Side-chain recognition between a nanobody and a Nitrospira protein

The target is a surface-adhesin protein E-like domain-containing protein from Nitrospira.

Target sequence: MQPLLMLMVLSYGMMAACTGGETPSGSPPSVAAEWTKIGETETYVYYADHGSIRKTDETVTMTDLFDYRTNQTEGGIPALSKITLREYDCQNRKSQPVKTTWFPDHMGSGAAGRTTGATGQLTTSASGTATAALMTIACGR

Starting nanobody, numbered sequentially along the chain: QVQLVESGGGLVQAGGSLRLSCAASGFTVKSYVMYWYRQAPGKEREWVAAIFTDRGRAEYADSVKGRFTISRDNAKNTVYLQMNSLKPEDTAVYYCYVLLGQQYWGQGTQVTVSA

Here is the predicted structure of the unmutated complex.
Amino acid sequence: MQPLLMLMVLSYGMMAACTGGETPSGSPPSVAAEWTKIGETETYVYYADHGSIRKTDETVTMTDLFDYRTNQTEGGIPALSKITLREYDCQNRKSQPVKTTWFPDHMGSGAAGRTTGATGQLTTSASGTATAALMTIACGR
Amino acid sequence: QVQLVESGGGLVQAGGSLRLSCAASGFTVKSYVMYWYRQAPGKEREWVAAIFTDRGRAEYADSVKGRFTISRDNAKNTVYLQMNSLKPEDTAVYYCYVLLGQQYWGQGTQVTVSA
Repeated sequence: MQPLLMLMVLSYGMMAACTGGETPSGSPPSVAAEWTKIGETETYVYYADHGSIRKTDETVTMTDLFDYRTNQTEGGIPALSKITLREYDCQNRKSQPVKTTWFPDHMGSGAAGRTTGATGQLTTSASGTATAALMTIACGR
Repeated sequence: QVQLVESGGGLVQAGGSLRLSCAASGFTVKSYVMYWYRQAPGKEREWVAAIFTDRGRAEYADSVKGRFTISRDNAKNTVYLQMNSLKPEDTAVYYCYVLLGQQYWGQGTQVTVSA
């Protein structure tokens, strides 16, 4: 029954369906960031998570990490790092944070502290700033 | 023309629920990061939630996480904010927002949560 080989192709298609064993439609994203050092200043070291890059029709989002050498005071609470999910308008070279989470320890460690969100105000990144370098990574230029 | 129109606000008791809608025209909500903001009287506008293009991934402000859910209906070109376990501090005008070459804001919808 050669049409029943189509059902064996369904078993074979189970192998093909199993080829989607990675991230099937609607599955959650990876839980771990892989931080790539982009640069540093006397105040902080900054990193990008390349695996977090997502494109829309006109913008890109990417997660970054700032790791501070000394405690920063955010809302009166000490923090040594922050993780920001940022939306980049690559054409107009402006950006805004979507969500920033402040952490008491280095490299996004410790119990998550304060979270701040987008202010609705766009940032223009001056040449030579961390945000300009991060925009180059996110936008690919 | 890009336009965002919020609806579904109203007066509700603490512990109650509301669902806000943001009807979009002039662009496809599926293709952009869509945001909810709110502004209480005498306070700065603050971010509430965002929904991303990748499979509807969402992010929330800490003050609403676990109580609010952002979603979208691509067929209706509409973004929703389901607000549960409402508290008096959730009282605000709620705005829909998109970054699309420039910033676009809706007119806002008032939510009032009574004690």

All structures and binding effects described here, however plausible, are computed rather than measured.

Step 1. After D54K, predicted binding deteriorates sharply relative to the starting design, the first baseline. The binder's D54, in CDR2, forms a salt bridge with target R54. Lysine would set one positive charge against another, a likely reason the variant cannot be placed reliably on the target.

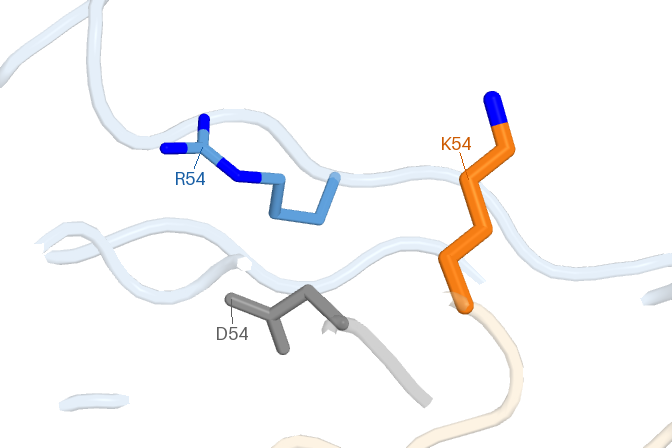
D54K beside target R54, with the old side chain gray, the new one orange and the target blue. Only one of the repeated predictions is pictured each time, with dashes for its possible hydrogen bonds; only those that persist from model to model count as bonds in the text.

Step 2. Carrying S31D+Y32F+R55L, the binder is predicted to bind far less readily. In the baseline, S31 and Y32 of CDR1 lie against target D57, with Y32 also reaching E58, while CDR2's R55 only grazes the target. The variant has no dependable binding geometry, so blame cannot be assigned.

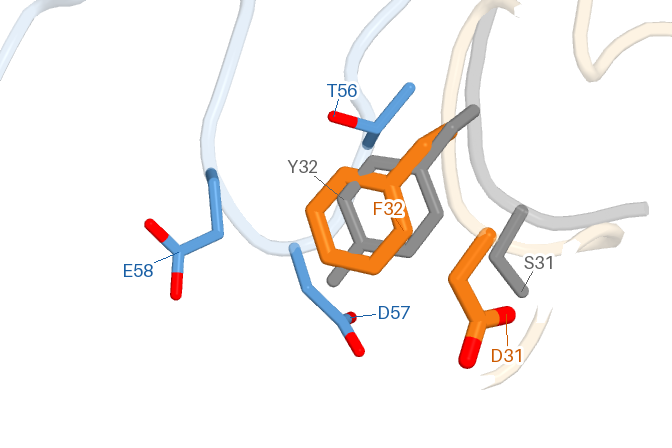
Y32F and S31D near target T56, D57 and E58.

Step 3. With D54N, the modelled complex seems more loosely bound, and its arrangement becomes uncertain. Asparagine keeps the size of aspartate but cannot form the salt bridge to target R54. The milder penalty than with lysine suggests that losing an attraction here costs less than introducing a repulsion.

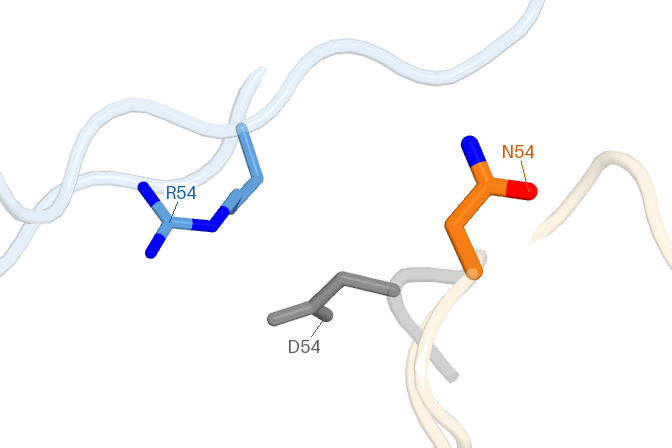
D54N, laid onto the baseline pose, beside target R54.

Step 4. Y32L+G101Y renders the binder much less potent in predicted binding. The replacements remove the ring lying against target D57 and E58 and add bulk in CDR3, where the backbone of G101 hydrogen-bonds to target N92. No trustworthy complex emerges to show which matters more.

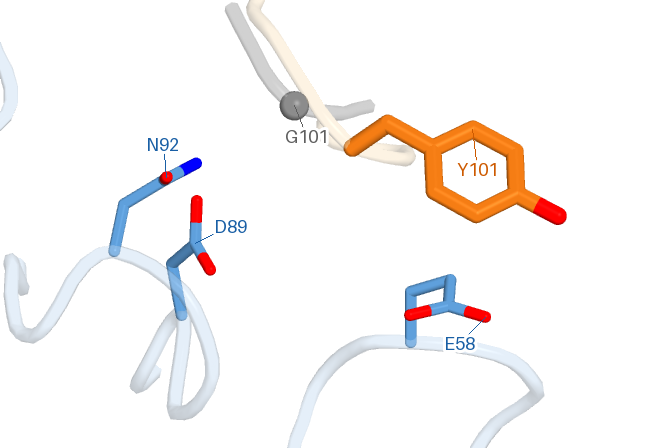
G101Y near target E58, D89 and N92.

Step 5. The interaction between the target and the Y32E+R57M+G101S variant is predicted to suffer greatly. Glutamate at binder position 32 would face the acidic target pair D57 and E58, so repulsion is plausible. However, the variant's placement is unresolved, and it also alters the marginal CDR2 contact at R57 and the CDR3 glycine.

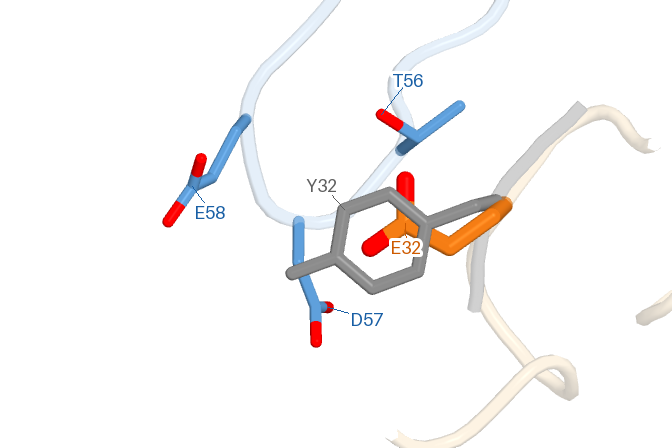
Y32E, laid onto the baseline pose, near target T56, D57 and E58.

Step 6. After Y32R+F52L, predicted binding improves greatly, and this variant becomes the baseline. The binder's R32 forms a salt bridge with target D57, which tyrosine could only rest against. In CDR2, L52 keeps the contact with target L85 but gives up T61. Charge complementarity is an attractive explanation, although neither replacement is tested alone.

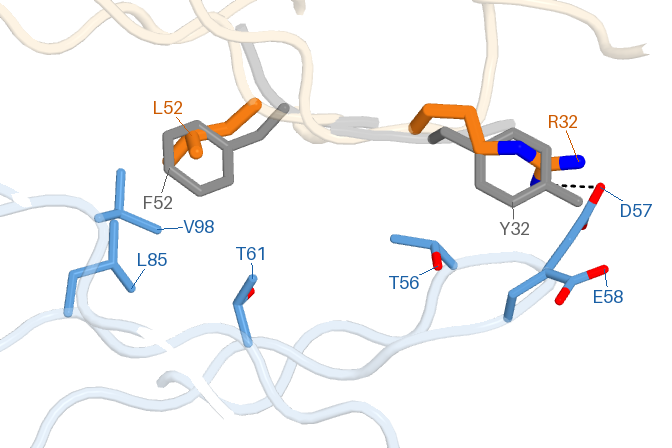
Y32R and F52L with target D57, E58, T61 and L85.

Step 7. Bearing V33L+L52A+Y97S, the binder is expected to bind far less readily. Its L33 adds a contact with target V98, but A52 no longer reaches target L85, and S97 in CDR3 loses the tyrosine's hydrogen bond and packing with target Q96. Shortening two contacting side chains probably outweighs the gain.

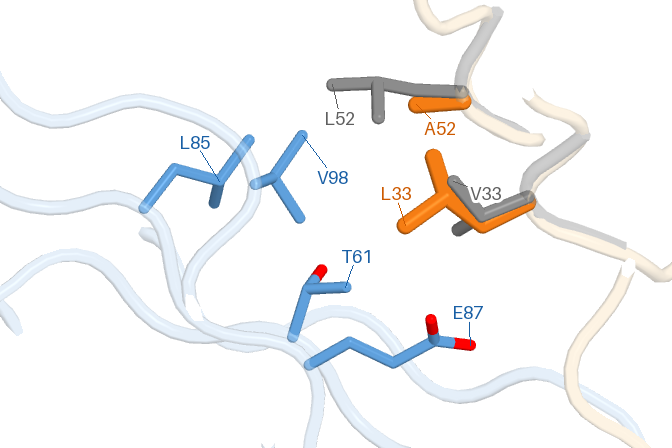
V33L and L52A near target T61, L85, E87 and V98.

Step 8. With L100A, the modelled complex seems more tightly bound, and the replacement joins the baseline. Leucine in CDR3 touches target E58, whereas alanine makes no lasting contact. Binder S31 and R32 now meet E58 instead, and S31 gains a backbone hydrogen bond to target T56, though R32 loses its salt bridge. Removing a greasy group beside a carboxylate may let CDR1 settle more comfortably.

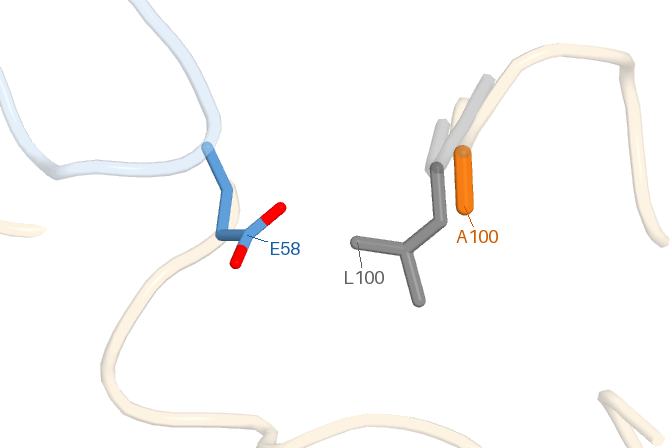
L100A beside target E58.

Step 9. S31I+V33L+Y35M renders the binder far less potent in predicted binding, leaving no reliable pose. In the baseline, Y35 hydrogen-bonds to target E87 and lies against V98, while V33 also touches E87. Methionine cannot supply that hydrogen bond, which may contribute, but all three CDR1 positions change together.

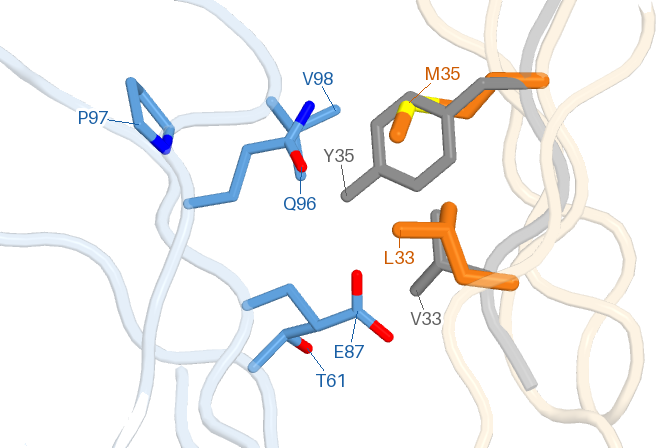
Y35M and V33L, laid onto the baseline pose, near target E87, Q96 and V98.

Step 10. The interaction between the target and the V33I+Y35F+Y97R variant is predicted to suffer heavily. The binder's F35 still lies against target E87 and V98 but lacks the hydrogen-bonding hydroxyl. Its R97 trades target Q96 for a salt bridge with E87, and its I33 moves to target T56 as the pose shifts. The new ion pair apparently cannot compensate for the disturbance.

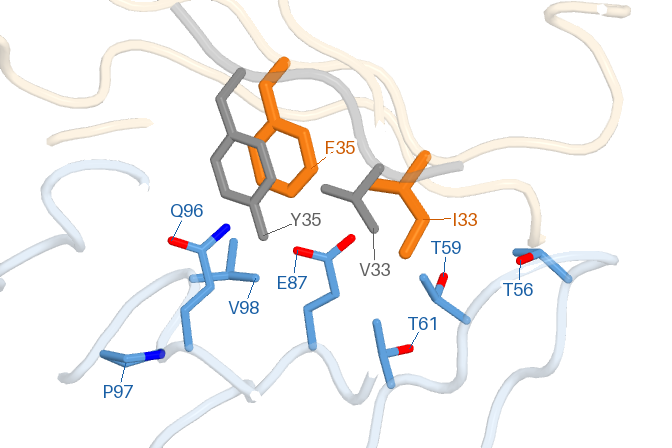
Y35F and V33I near target T56, E87, Q96 and V98.

Step 11. After R55F+E59W+Y97T, predicted binding deteriorates sharply. The binder's F55 reaches target R54, and its W59 spreads over target L85, V98 and K99. Yet the salt bridge from binder E59 to K99 disappears, T97 loses target Q96, and the binder shifts. Added aromatic surface seems a poor exchange for these polar pairings.

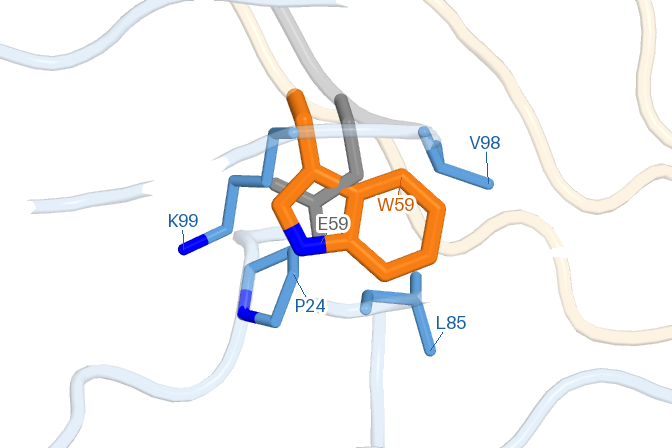
E59W near target L85, V98 and K99.

Step 12. Carrying S31D+R55E, the binder is predicted to bind about as before, and the baseline stays. Its D31 keeps serine's backbone hydrogen bond to target T56 and its contact with E58, while position 55 stays clear of the target either way. This tolerance suggests that S31D is not the main culprit in step 2, although the baseline differs.

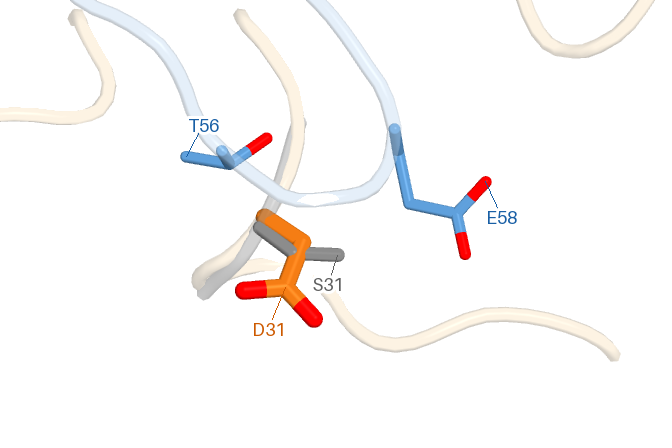
S31D beside target T56 and E58.

Step 13. With D54S+R55P+E59Y, the modelled complex seems far more loosely bound. The binder's S54 hydrogen-bonds to target R54, and its Y59 lies against target L85 and K99, but both salt bridges are gone. Neutral contacts appear to be weak substitutes, and proline may also constrain CDR2.

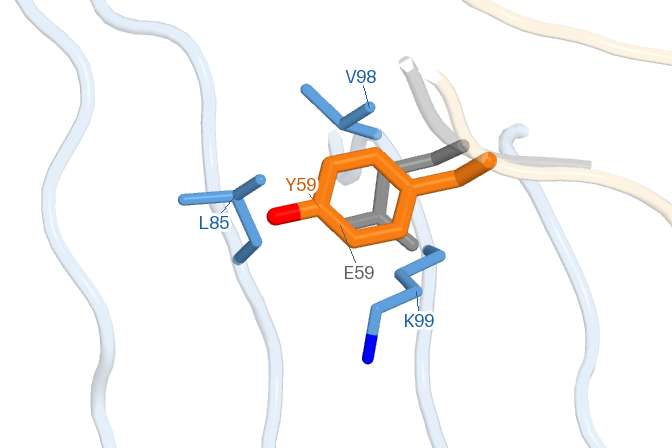
E59Y near target L85, V98 and K99.

Step 14. L52I renders the binder less potent in predicted binding. Isoleucine keeps target L85 and adds T61, but the neighbouring binder residues T53 and D54 lose their packing against target T56 and R54, respectively. Branching close to the backbone may nudge the loop out of position.

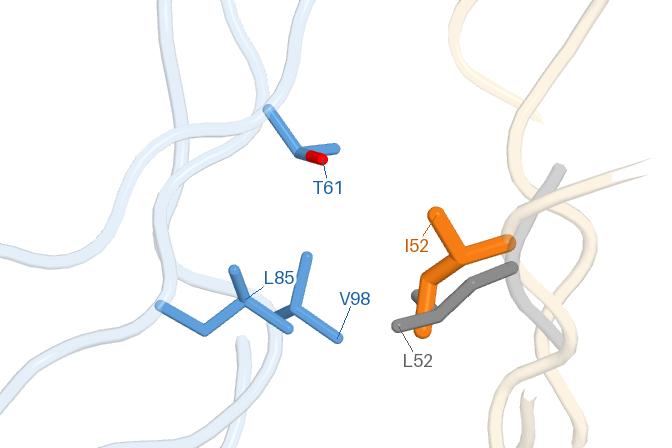
L52I near target T61, L85 and V98.

Step 15. The interaction between the target and the Y35N+G101I variant is expected to suffer severely. The binder's N35 loses target E87 and only brushes V98, while the backbone hydrogen bond of position 101 moves from target D89 to K94 in a shifted pose. Asparagine is polar but probably too short to replace tyrosine.

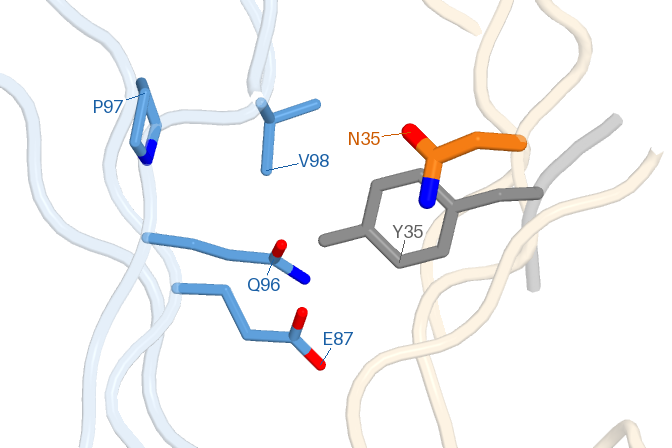
Y35N near target E87, Q96 and V98.

Step 16. After Y35A+A50E+R55K, predicted binding deteriorates greatly, and no credible arrangement is found. Alanine removes the tyrosine that engages target E87 and V98, while E50 in CDR2 brings a charge near the nonpolar V98. Either could be damaging; binder position 55 has no persistent contact to lose.

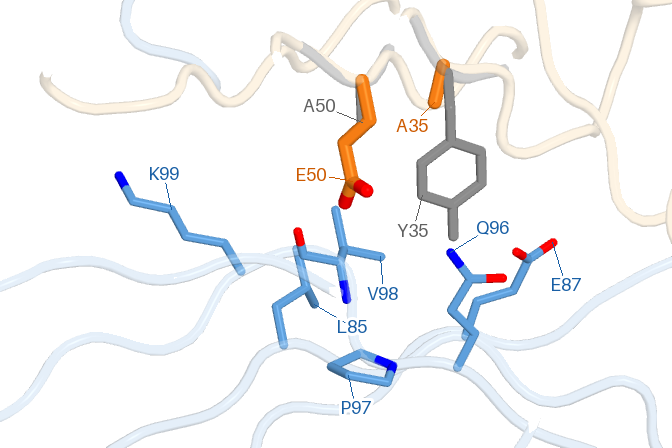
Y35A and A50E, laid onto the baseline pose, near target E87, V98 and K99.

Step 17. Bearing S31R+L99I+G101K, the binder is predicted to bind more readily, and the variant becomes the baseline. Binder R31 and R32 both form salt bridges with target D57. In CDR3, I99 keeps target E87, D89 and L122 and adds T59 and Q96, while K101 hydrogen-bonds through its backbone to target N92. Better charge matching and fuller packing may both contribute, even as binder T53 and D54 lose their contacts.

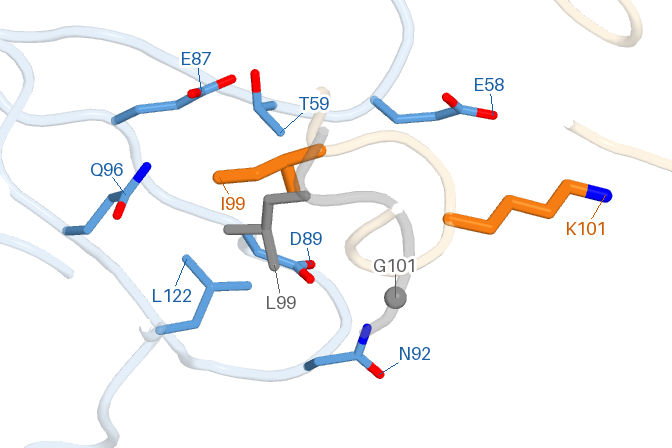
L99I and G101K near target T59, E87, D89, N92, Q96 and L122.

The best design overall carries S31R+Y32R+F52L+L99I+L100A+G101K. It is predicted to bind far better than the start, with a confidently modelled interface.

Final sequence: QVQLVESGGGLVQAGGSLRLSCAASGFTVKRRVMYWYRQAPGKEREWVAAILTDRGRAEYADSVKGRFTISRDNAKNTVYLQMNSLKPEDTAVYYCYVIAKQQYWGQGTQVTVSA

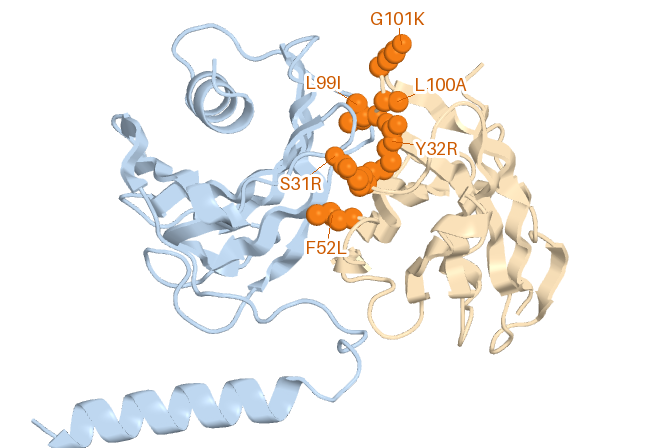
The final complex, with the target pale blue, the binder pale orange and side chains differing from the start as orange spheres.

The predictions favor positive charge facing the target's acidic D57 and E58 loop, supplied by arginines at binder positions 31 and 32. Across the target's strands, they favor a branched aliphatic residue at 99 and tyrosine at 35, whose ring covers target V98 and whose hydroxyl bonds to E87 and Q96. They also favor retaining Y97, keeping E59 paired with target K99, and choosing alanine over leucine at 100. The binder's framework completes the interface, with Y37, W47, D62 and W105 along the target's T115 to G120 stretch.

The predictions disfavor replacing binder Y35, Y97 or E59, although each is changed only alongside other residues. Single replacements argue against isoleucine at 52 and against lysine or asparagine at 54, even though neither position keeps a steady contact in the final complex. Throughout, extra contacts bring no predicted benefit when they come at the expense of the well-matched polar pairs.